The binder, an antibody Fv, covers a patch of helix and neighbouring strands on a muconolactone isomerase domain-containing protein from Bacteroidota. This surface mixes acidic and basic side chains with polar and aromatic ones.

Target sequence: MARLSGKIRCNFAYTIKHKIMENQKNNIPDFTTPTTKILAIGRWTEKGLNPETRLPVMTKEVPATVRLYLTGAIEMWYVKPDLSGVVFIMNVADVDTAHQLLEKLPLGQAGMMEFDYTPLGPITPLRFLLSEEDAA

Starting Fv: VH: EVQLVESGGGLVQPGGSLRLSCAASGLTLSNRIMSWVRQAPGKGLEWVSVFLDERNTSNADSVKGRFTISRDNSKNTLYLQMNSLRAEDTAVYYCARVRGMHGMIVWGQGTTVTVSS VL: DIQMTQSPSSLSASVGDRVTITCRASQSIDDWLNWYQQKPGKAPKLLIYAADNLESGVPSRFSGSGSGTDFTLTISSLQPEDFAIYYCQENKKLLTGYTFGPGTKVDIK

Backbone model:
């Protein structure tokens, strides 16, 4: 903790700049990251646009989503301001698991919502800010 | 309303190439799961390929390394590039709209590929 | 990989008969099982999804049941337009196959 406080903070920008230039000089390193989360962006299907058929399903959707959230599978969730869909950050490591969980929700079963999935993982380049002593 | 129309089939010699097209109308293919399914003469249905998005596609083992699924969102068209064709690739090729748990909810009429000398 | 089997491979039946077709998966697919009908010279048509849900526009004489590894398609009273080949299909994973069963042909007796 003391090594990260005053002295290290003063040199962060300089150190990052030198690490970046070193990588550009030698070759682009592999910055791959493991998948630890799934971003799921939902949108209405044609079936989901009819308010009369959507409303009964929506009354079941909210409690089911809360139950899924309470299992720990949903980290964060939001609606889009234009009401065109929903956004989930899922605590799962692959698209198939996220898909199977979200399709079991009432809107998925009714075919009223469909999702784009984007795998996410840690920001691997941030490890350039760590010393080997701190990483141990 | 929703229609998928395949084209690009034909007669080709072994080792040859073809590109199949699937034009969609009444449905925007962007952000939709799409698939190719084939059926050899007198045989059952065989899944060939699936397109989830640009980073997530998959091919059946029987065509892996030879076939490539792709999509051009500006043309609202799905493609199947078929290389190193073999006699066993002879089939009717269908494109299909996949809806998650619901499976293949819309099918095209199919296009015929014949691989023979 | 999941293998799918169907039984019987073919059957003959009369109009009005009750027809039962079974499908088996080599490992559990929960309820991720669809049924398709294909008539000669036509594309397949979705009948049942998620094991027991009737697709819109499909006659109510069709029904599905099962979960896990064993699934059944039933036609309660066979009609002349139901003579076709029926396929089951698993779709449990988005990117690792959409395996079809070998099909069951339903012919007029």
């Amino acid at each position: 903790m003391a090594r990260l406080s005053g002295k290290i903070r003063c040199n962060f920008a300089y150190t990052i700049k030198h690490k970046i230039m070193e990588n550009q000089k030698n070759n682009i390193p592999d910055f791959t990251t493991p998948t630890t989360k799934i971003l799921a962006i939902g949108r209405w299907t044609e079936k989901g646009l009819n308010p009369e058929t959507r409303l009964p399903v929506m009354t079941k959707e909210v409690p089911a989503t809360v139950r899924l959230y309470l299992t720990g599978a949903i980290e964060m969730w939001y609606v889009k301001p234009d009401l065109s869909g929903v956004v989930f950050i899922m605590n799962v490591a692959d698209v198939d698991t996220a898909h199977q969980l979200l399709e079991k929700l009432p809107l998925g079963q009714a075919g009223m919502m469909e999702f784009d999935y984007t795998p996410l993982g840690p920001i691997t380049p941030l490890r350039f800010l760590l010393s080997e002593e701190d990483a141990a | 309303e929703v229609q998928l129309v395949e084209s690009g089939g034909g007669l080709v010699q072994p080792g040859g190439s073809l590109r199949l097209s699937c034009a969609a109308s009444g449905l925007t293919l962007s952000n939709r799961i799409m698939s190719w399914v084939r059926q050899a003469p007198g045989k059952g249905l065989e899944w060939v390929s699936v397109f989830l998005d640009e980073r997530n596609t998959s091919n059946a083992d029987s065509v892996k390394g030879r076939f490539t699924i792709s999509r051009d969102n500006s043309k609202n068209t799905l493609y199947l590039q078929m290389n190193s064709l073999r006699a066993e690739d002879t089939a009717v090729y269908y494109c299909a709209r996949v809806r998650g748990m619901h499976g293949m909810i819309v099918w095209g009429q199919g296009t015929t590929v014949t691989v023979s000398s | 990989d999941i293998q799918m089997t169907q039984s019987p491979s073919s059957l003959s039946a009369s109009v009005g008969d009750r027809v039962t077709i079974t499908c088996r998966a080599s490992q559990s697919i929960d309820d991720w099982l669809n049924w398709y009908q294909q008539k000669p010279g036509k594309a397949p048509k979705l009948l049942i999804y998620a094991a027991d849900n009737l697709e819109s526009g499909v006659p109510s004489r069709f029904s599905g049941s099962g979960s896990g590894t064993d699934f059944t398609l039933t036609i309660s009273s066979l009609q002349p337009e139901d003579f076709a080949i029926y396929y089951c299909q698993e779709n449990k994973k988005l990117l690792t196959g959409y395996t079809f069963g070998p099909g069951t042909k339903v012919d007029i007796k």

Every structure here is computed, and every change in binding reflects how a model rates the predicted interface, not a measurement. Binder residues carry the prefix H: (heavy chain) or L: (light chain) and are numbered sequentially along each chain; target residues have no prefix. Each candidate is built from the reference, the best design so far.

## Candidate 1: H:I33T + H:R99V

H:I33, in CDR-H1, only grazes the target's E114, while H:R99, in CDR-H3, rests against G111 and E114. Versus the starting design, this candidate is predicted to bind better and becomes the reference.

H:T33 hydrogen-bonds to E114, H:V99 stays against G111, and H:R32 gains a salt bridge with E114. A hydroxyl plausibly suits this carboxylate better than a hydrocarbon does, though either replacement could account for the gain.

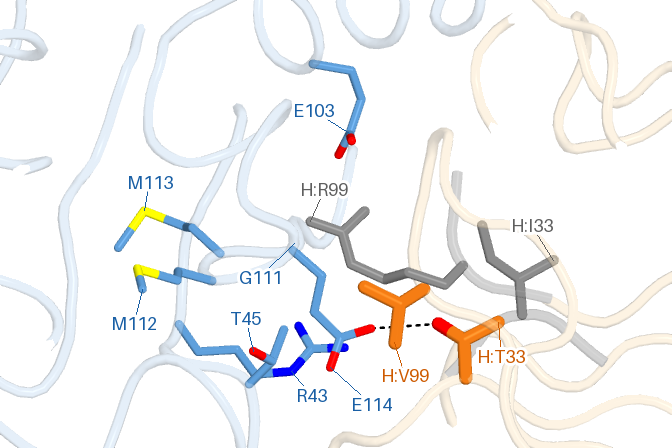
H:I33T + H:R99V near R43, E103, G111 and E114, with old side chains gray, new ones orange and target residues blue. Only one of the repeated predictions is pictured each time, with dashes for its possible hydrogen bonds; a bond that most other predictions lack is treated as absent in the text.

## Candidate 2: H:R97P + L:L94F

H:R97, in CDR-H3, forms salt bridges with E46 and E114. L:L94, in CDR-L3, lies against H99 and Y117, and its backbone hydrogen-bonds to D96. After these replacements, the binder is expected to show a large loss in affinity.

No reliable binding mode emerges, so there are no new contacts to read. Proline removes a positive charge and constrains the backbone, making it a plausible but unisolated cause.

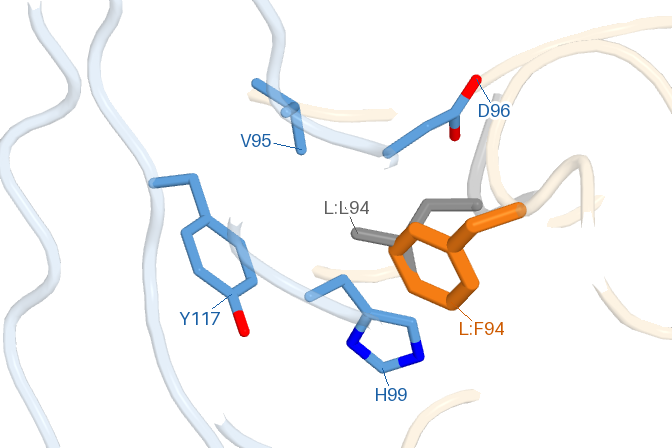
L:L94F beside V95, D96, H99 and Y117.

## Candidate 3: L:W32F + L:K92W

L:W32, in CDR-L1, lies on the helix bearing H99, Q100 and E103. L:K92, in CDR-L3, touches Q100 and hydrogen-bonds to it through the backbone. The modelled interaction gains strength over the reference, and both replacements carry forward.

L:F32 keeps the helix contacts and adds K104, while L:W92 holds Q100 as the lysine did. The backbone of L:N91 now bonds to H99. The smaller ring at L:32 may let the loops settle more closely, but its share cannot be separated from that of L:W92.

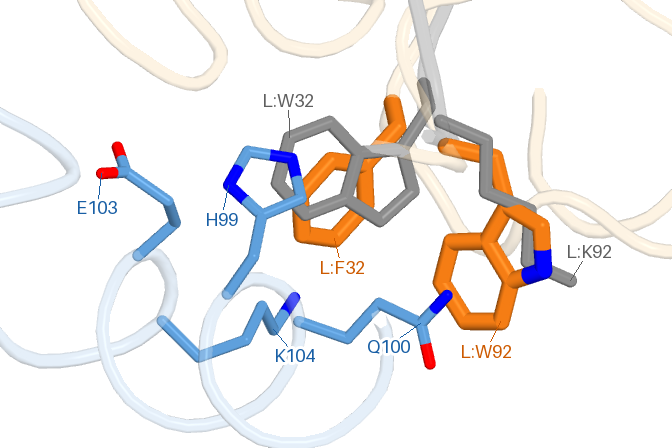
L:W32F + L:K92W beside H99, Q100, E103 and K104.

## Candidate 4: H:V98H + H:H102R

In CDR-H3, H:V98 brushes E114, and H:H102 nestles against Q109, A110 and G111, hydrogen-bonding to the target backbone. Predicted binding goes down, so the reference stays.

H:R102 forms a salt bridge with E114 and touches T45, while H:H98 finds no lasting partner. The binder shifts, losing the contacts of H:L27 with E46 and H:N31 with R43. The new ion pair apparently does not repay the rearrangement.

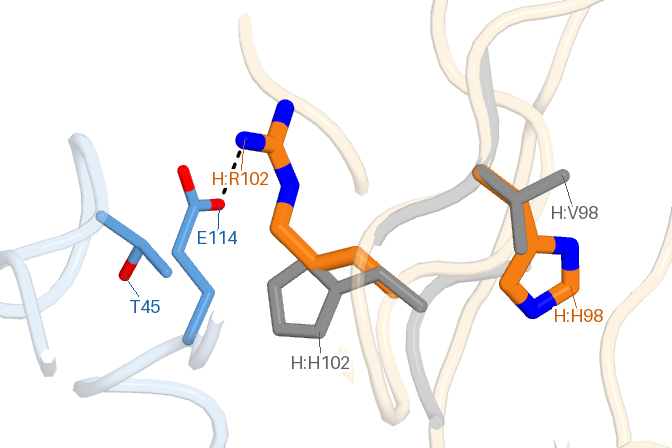
H:V98H + H:H102R near T45 and E114, with the old binder superimposed on the new pose.

## Candidate 5: L:D31Y + L:L94T

L:D31, in CDR-L1, forms a salt bridge with K104, and L:L94 sits against H99 and Y117. Toward the target, this candidate is predicted to be much the weaker binder.

L:Y31 only skims K104 and Q109. L:T94 keeps the backbone bond to D96 and hydrogen-bonds to H99, but no longer packs against H99 or Y117. A short polar side chain probably covers these rings poorly, although the change at L:31 may also contribute.

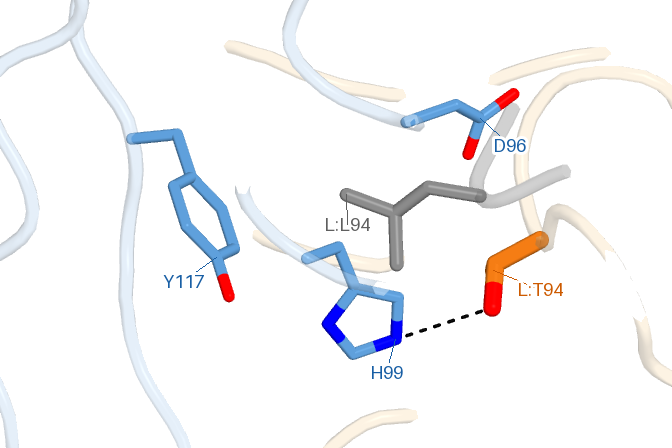
L:L94T beside D96, H99 and Y117.

## Candidate 6: H:R97H + L:F32D

H:R97 pairs with E46 and E114, and L:F32 covers H99, Q100, E103 and K104. The computed call is far worse.

H:H97 scarcely reaches E114, L:D32 trades broad packing for a salt bridge with K104, and the binder moves. Histidine, shorter and mostly neutral, is probably a poor substitute for arginine here, and aspartate lacks a ring to lay on the helix.

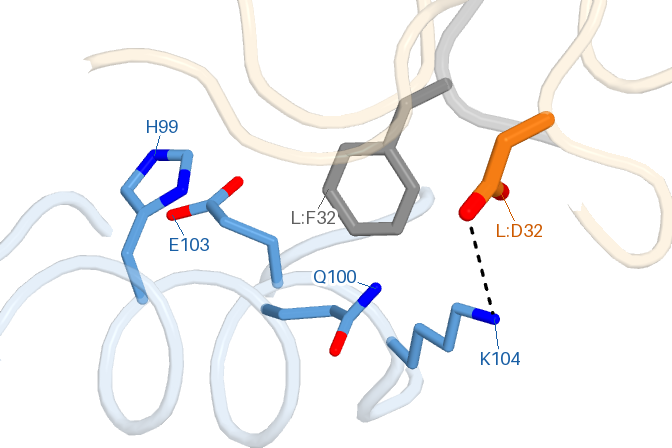
L:F32D beside H99, Q100, E103 and K104.

## Candidate 7: H:H102R + L:D31S

H:H102 fits against the stretch from Q109 to G111, and L:D31 pairs with K104. Versus the reference, the candidate is predicted to bind about equally well, and it is not kept.

The binder shifts, H:R102 pairs with E46, and L:S31 has no persistent contact. Gains and losses may cancel. Since H:R102 is tolerated here, it is unlikely to explain the loss in candidate 4 by itself.

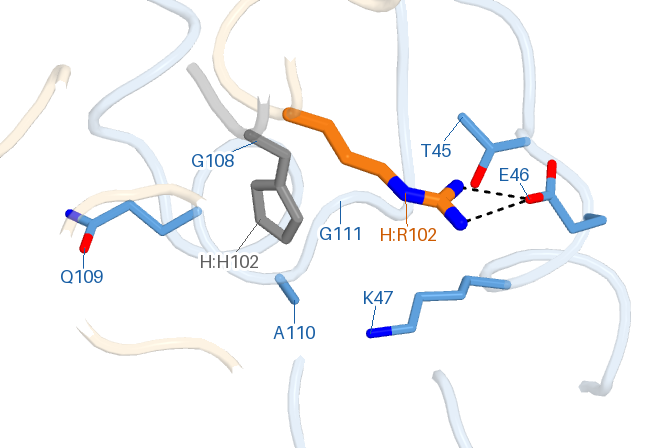
H:H102R near T45, E46, K47 and the stretch from G108 to G111.

## Candidate 8: H:I105A + L:D31T

H:I105, in CDR-H3, makes no consistent target contact, while L:D31 has its salt bridge with K104. With these replacements, the binder is expected to gain affinity, and it becomes the reference.

H:A105 also stays clear of the target, and L:T31 only grazes K104. Elsewhere, H:R32 pairs with E46, H:M101 touches K104 and H:H102 hydrogen-bonds to K47. The replaced residues' own contacts do not explain the gain, which may come from a small adjustment of the loops.

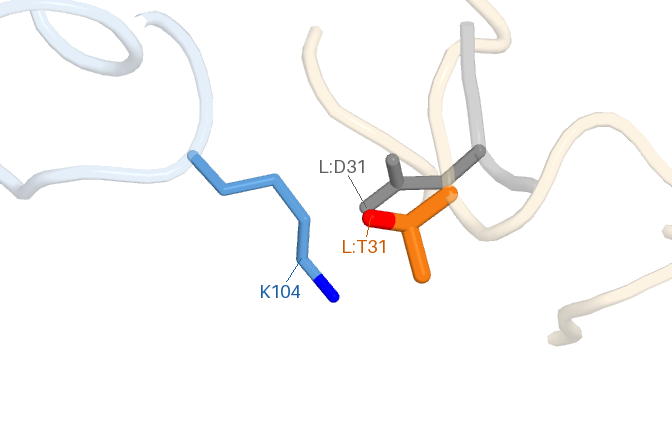
L:D31T beside K104.

## Candidate 9: L:Y49F + L:L94A

The framework residue L:Y49 leans on Q109, and L:L94 on H99 and Y117. The modelled interaction loses much of its strength against the reference.

L:F49 still touches Q109. L:A94 retains the backbone bond to D96 but reaches neither ring, and L:N91 loses its bond to H99. Together with the threonine result, this suggests that L:94 needs nonpolar bulk.

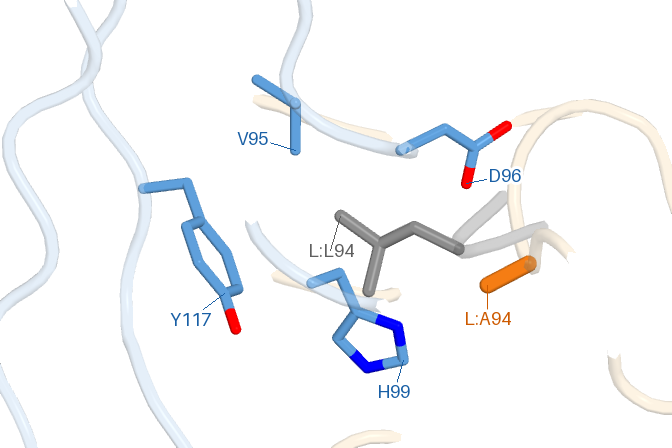
L:L94A beside V95, D96, H99 and Y117.

## Candidate 10: H:R55K + H:R97I

H:R55, in CDR-H2, has no regular partner on the target, whereas H:R97 bridges E46 and E114. Predicted binding drops sharply.

Neither new residue holds a contact, and the rest of the interface changes little. Because the replacement at H:55 is conservative and off the interface, the lost salt bridges of H:R97 are the likely cause.

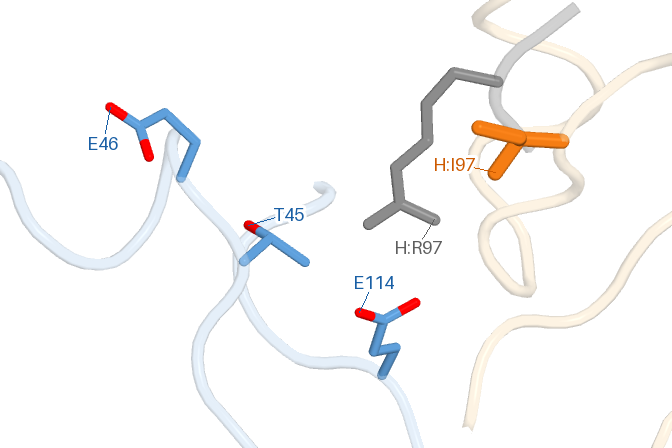
H:R97I near T45, E46 and E114.

## Candidate 11: H:R97E + H:G100V

H:R97 engages E46 and E114, and H:G100, also in CDR-H3, lightly touches H99 and E103. This candidate is computed to be by far the weaker binder.

The model cannot place it with confidence. Glutamate at H:97 would face like charges, and valine could crowd the helix or strain a loop shaped around glycine.

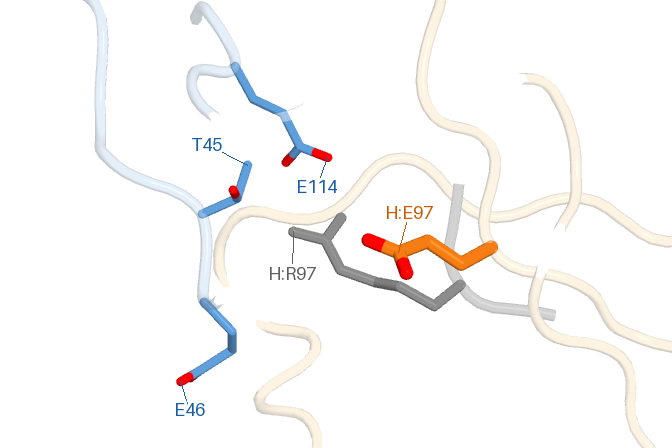
H:R97E near T45, E46 and E114.

## Candidate 12: L:K93F + L:L94F

In CDR-L3, L:K93 rests on D96, and L:L94 on H99 and Y117. The predicted call is no appreciable difference, so the reference stands.

L:F93 still touches D96, while L:F94 keeps leucine's contacts and adds V95. A large nonpolar side chain seems acceptable at L:94, which points to H:R97P as the likelier problem in candidate 2.

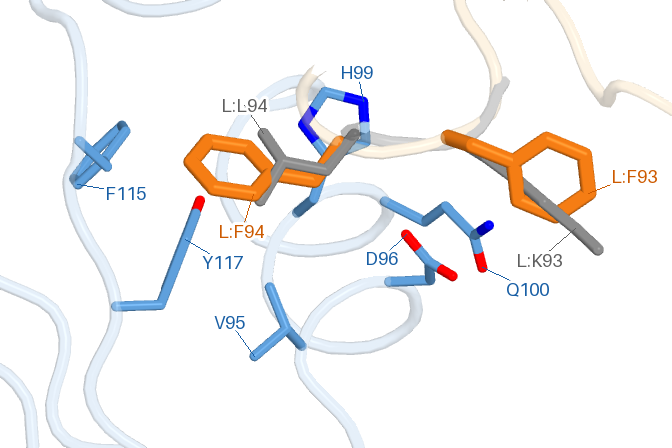
L:K93F + L:L94F near V95, D96, H99, Q100, F115 and Y117.

## Candidate 13: H:R97L + L:D30N

H:R97 pairs with E46 and E114, and L:D30, in CDR-L1, packs against K104 and forms a salt bridge with it. Versus the reference, the candidate is predicted to bind far worse.

H:L97 makes no stable contact, L:N30 hardly reaches K104, and the binder shifts. Both replacements remove a complementary charge, so both may contribute.

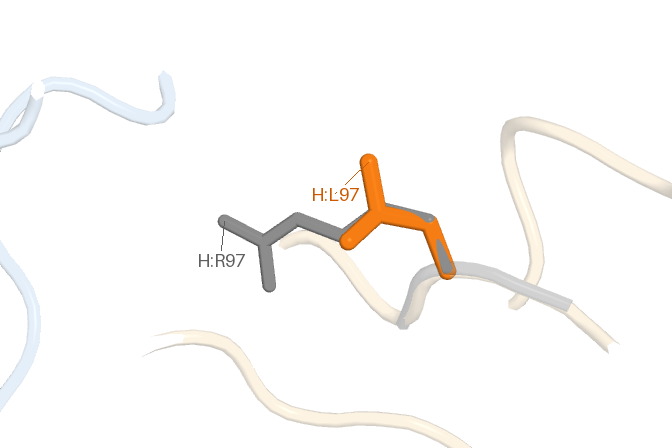
H:R97L, with the old binder superimposed on the new pose and no target residue near enough to draw.

## Candidate 14: H:T33I + L:F32W

These replacements restore starting residues. H:T33 now only grazes E114, while L:F32 lies on Q100, E103 and K104. After the reversal, the binder is expected to lose a great deal of affinity.

H:I33 brushes H99 and E114, L:W32 misses E103, and H:M101 loses its backbone bond to E103. The larger side chains may disturb how the Fv seats on the target. At least one of the smaller residues appears to matter, but this pair cannot tell which.

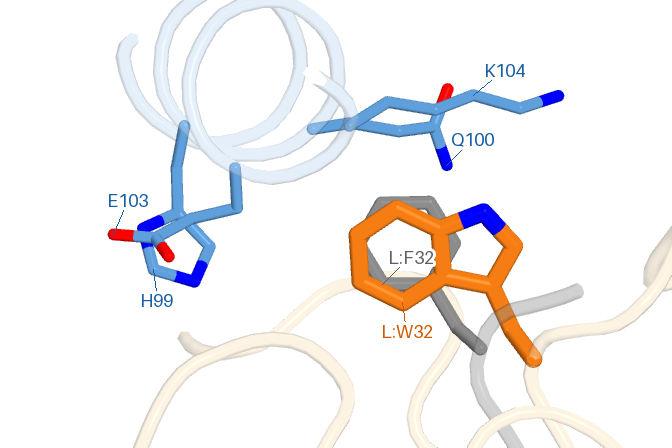
L:F32W beside H99, Q100, E103 and K104.

## Candidate 15: L:D30F + L:N91Q

L:D30 pairs with K104, and L:N91, in CDR-L3, bonds to H99 through its backbone. The modelled interaction is much weaker than that of the reference.

No dependable pose is found. Phenylalanine cannot pair with K104, and the longer glutamine might displace the loop, but both explanations are tentative.

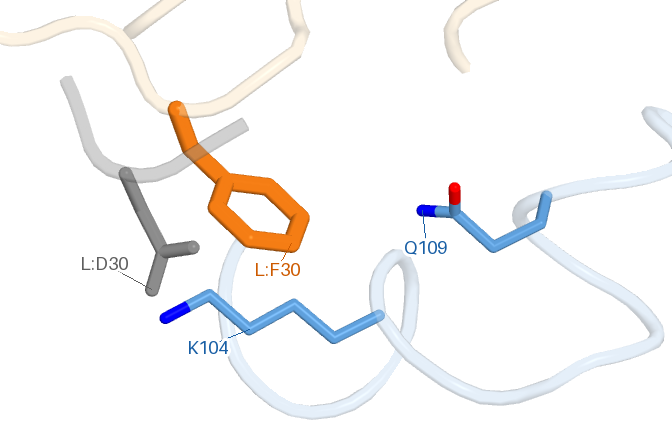
L:D30F near K104 and Q109.

## What the target wants

Candidate 8 is the best design overall, with a confidently modelled interface and far better predicted binding than the start. It carries H:I33T + H:R99V + H:I105A + L:D31T + L:W32F + L:K92W.

Final Fv: VH: EVQLVESGGGLVQPGGSLRLSCAASGLTLSNRTMSWVRQAPGKGLEWVSVFLDERNTSNADSVKGRFTISRDNSKNTLYLQMNSLRAEDTAVYYCARVVGMHGMAVWGQGTTVTVSS VL: DIQMTQSPSSLSASVGDRVTITCRASQSIDTFLNWYQQKPGKAPKLLIYAADNLESGVPSRFSGSGSGTDFTLTISSLQPEDFAIYYCQENWKLLTGYTFGPGTKVDIK

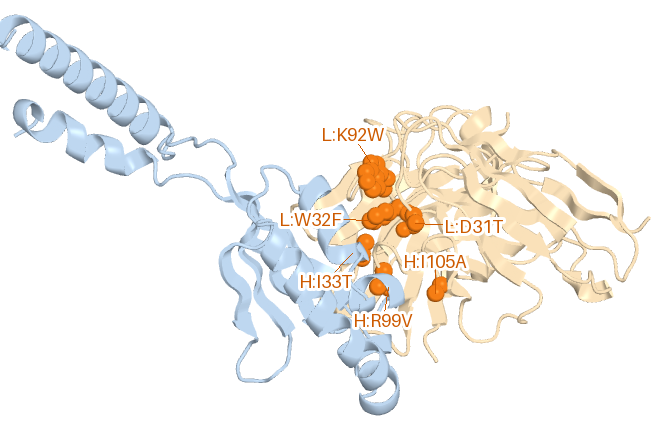
The whole final complex, with the target pale blue, the binder pale orange and side chains that differ from the start as orange spheres.

The predictions most consistently favor arginine at H:97, facing E46 and E114. Every candidate that replaces it fares far worse, although each also carries another replacement. They likewise favor a bulky nonpolar residue at L:94, leucine or phenylalanine, against H99 and Y117.

Along the helix, the favored arrangement has phenylalanine at L:32 on Q100, E103 and K104, aspartate at L:30 paired with K104, and CDR-L3 backbone bonds to D96, H99 and Q100. H:M101 and H:H102 cover the surface from E103 to G111. Threonine at H:33 and valine at H:99 accompany a predicted gain, and L:31 can do without its charge.

The predictions argue against removing or reversing the charge at H:97, shrinking L:94, and restoring the larger residues at H:33 and L:32 together. They also caution against pursuing a new salt bridge at the expense of existing packing.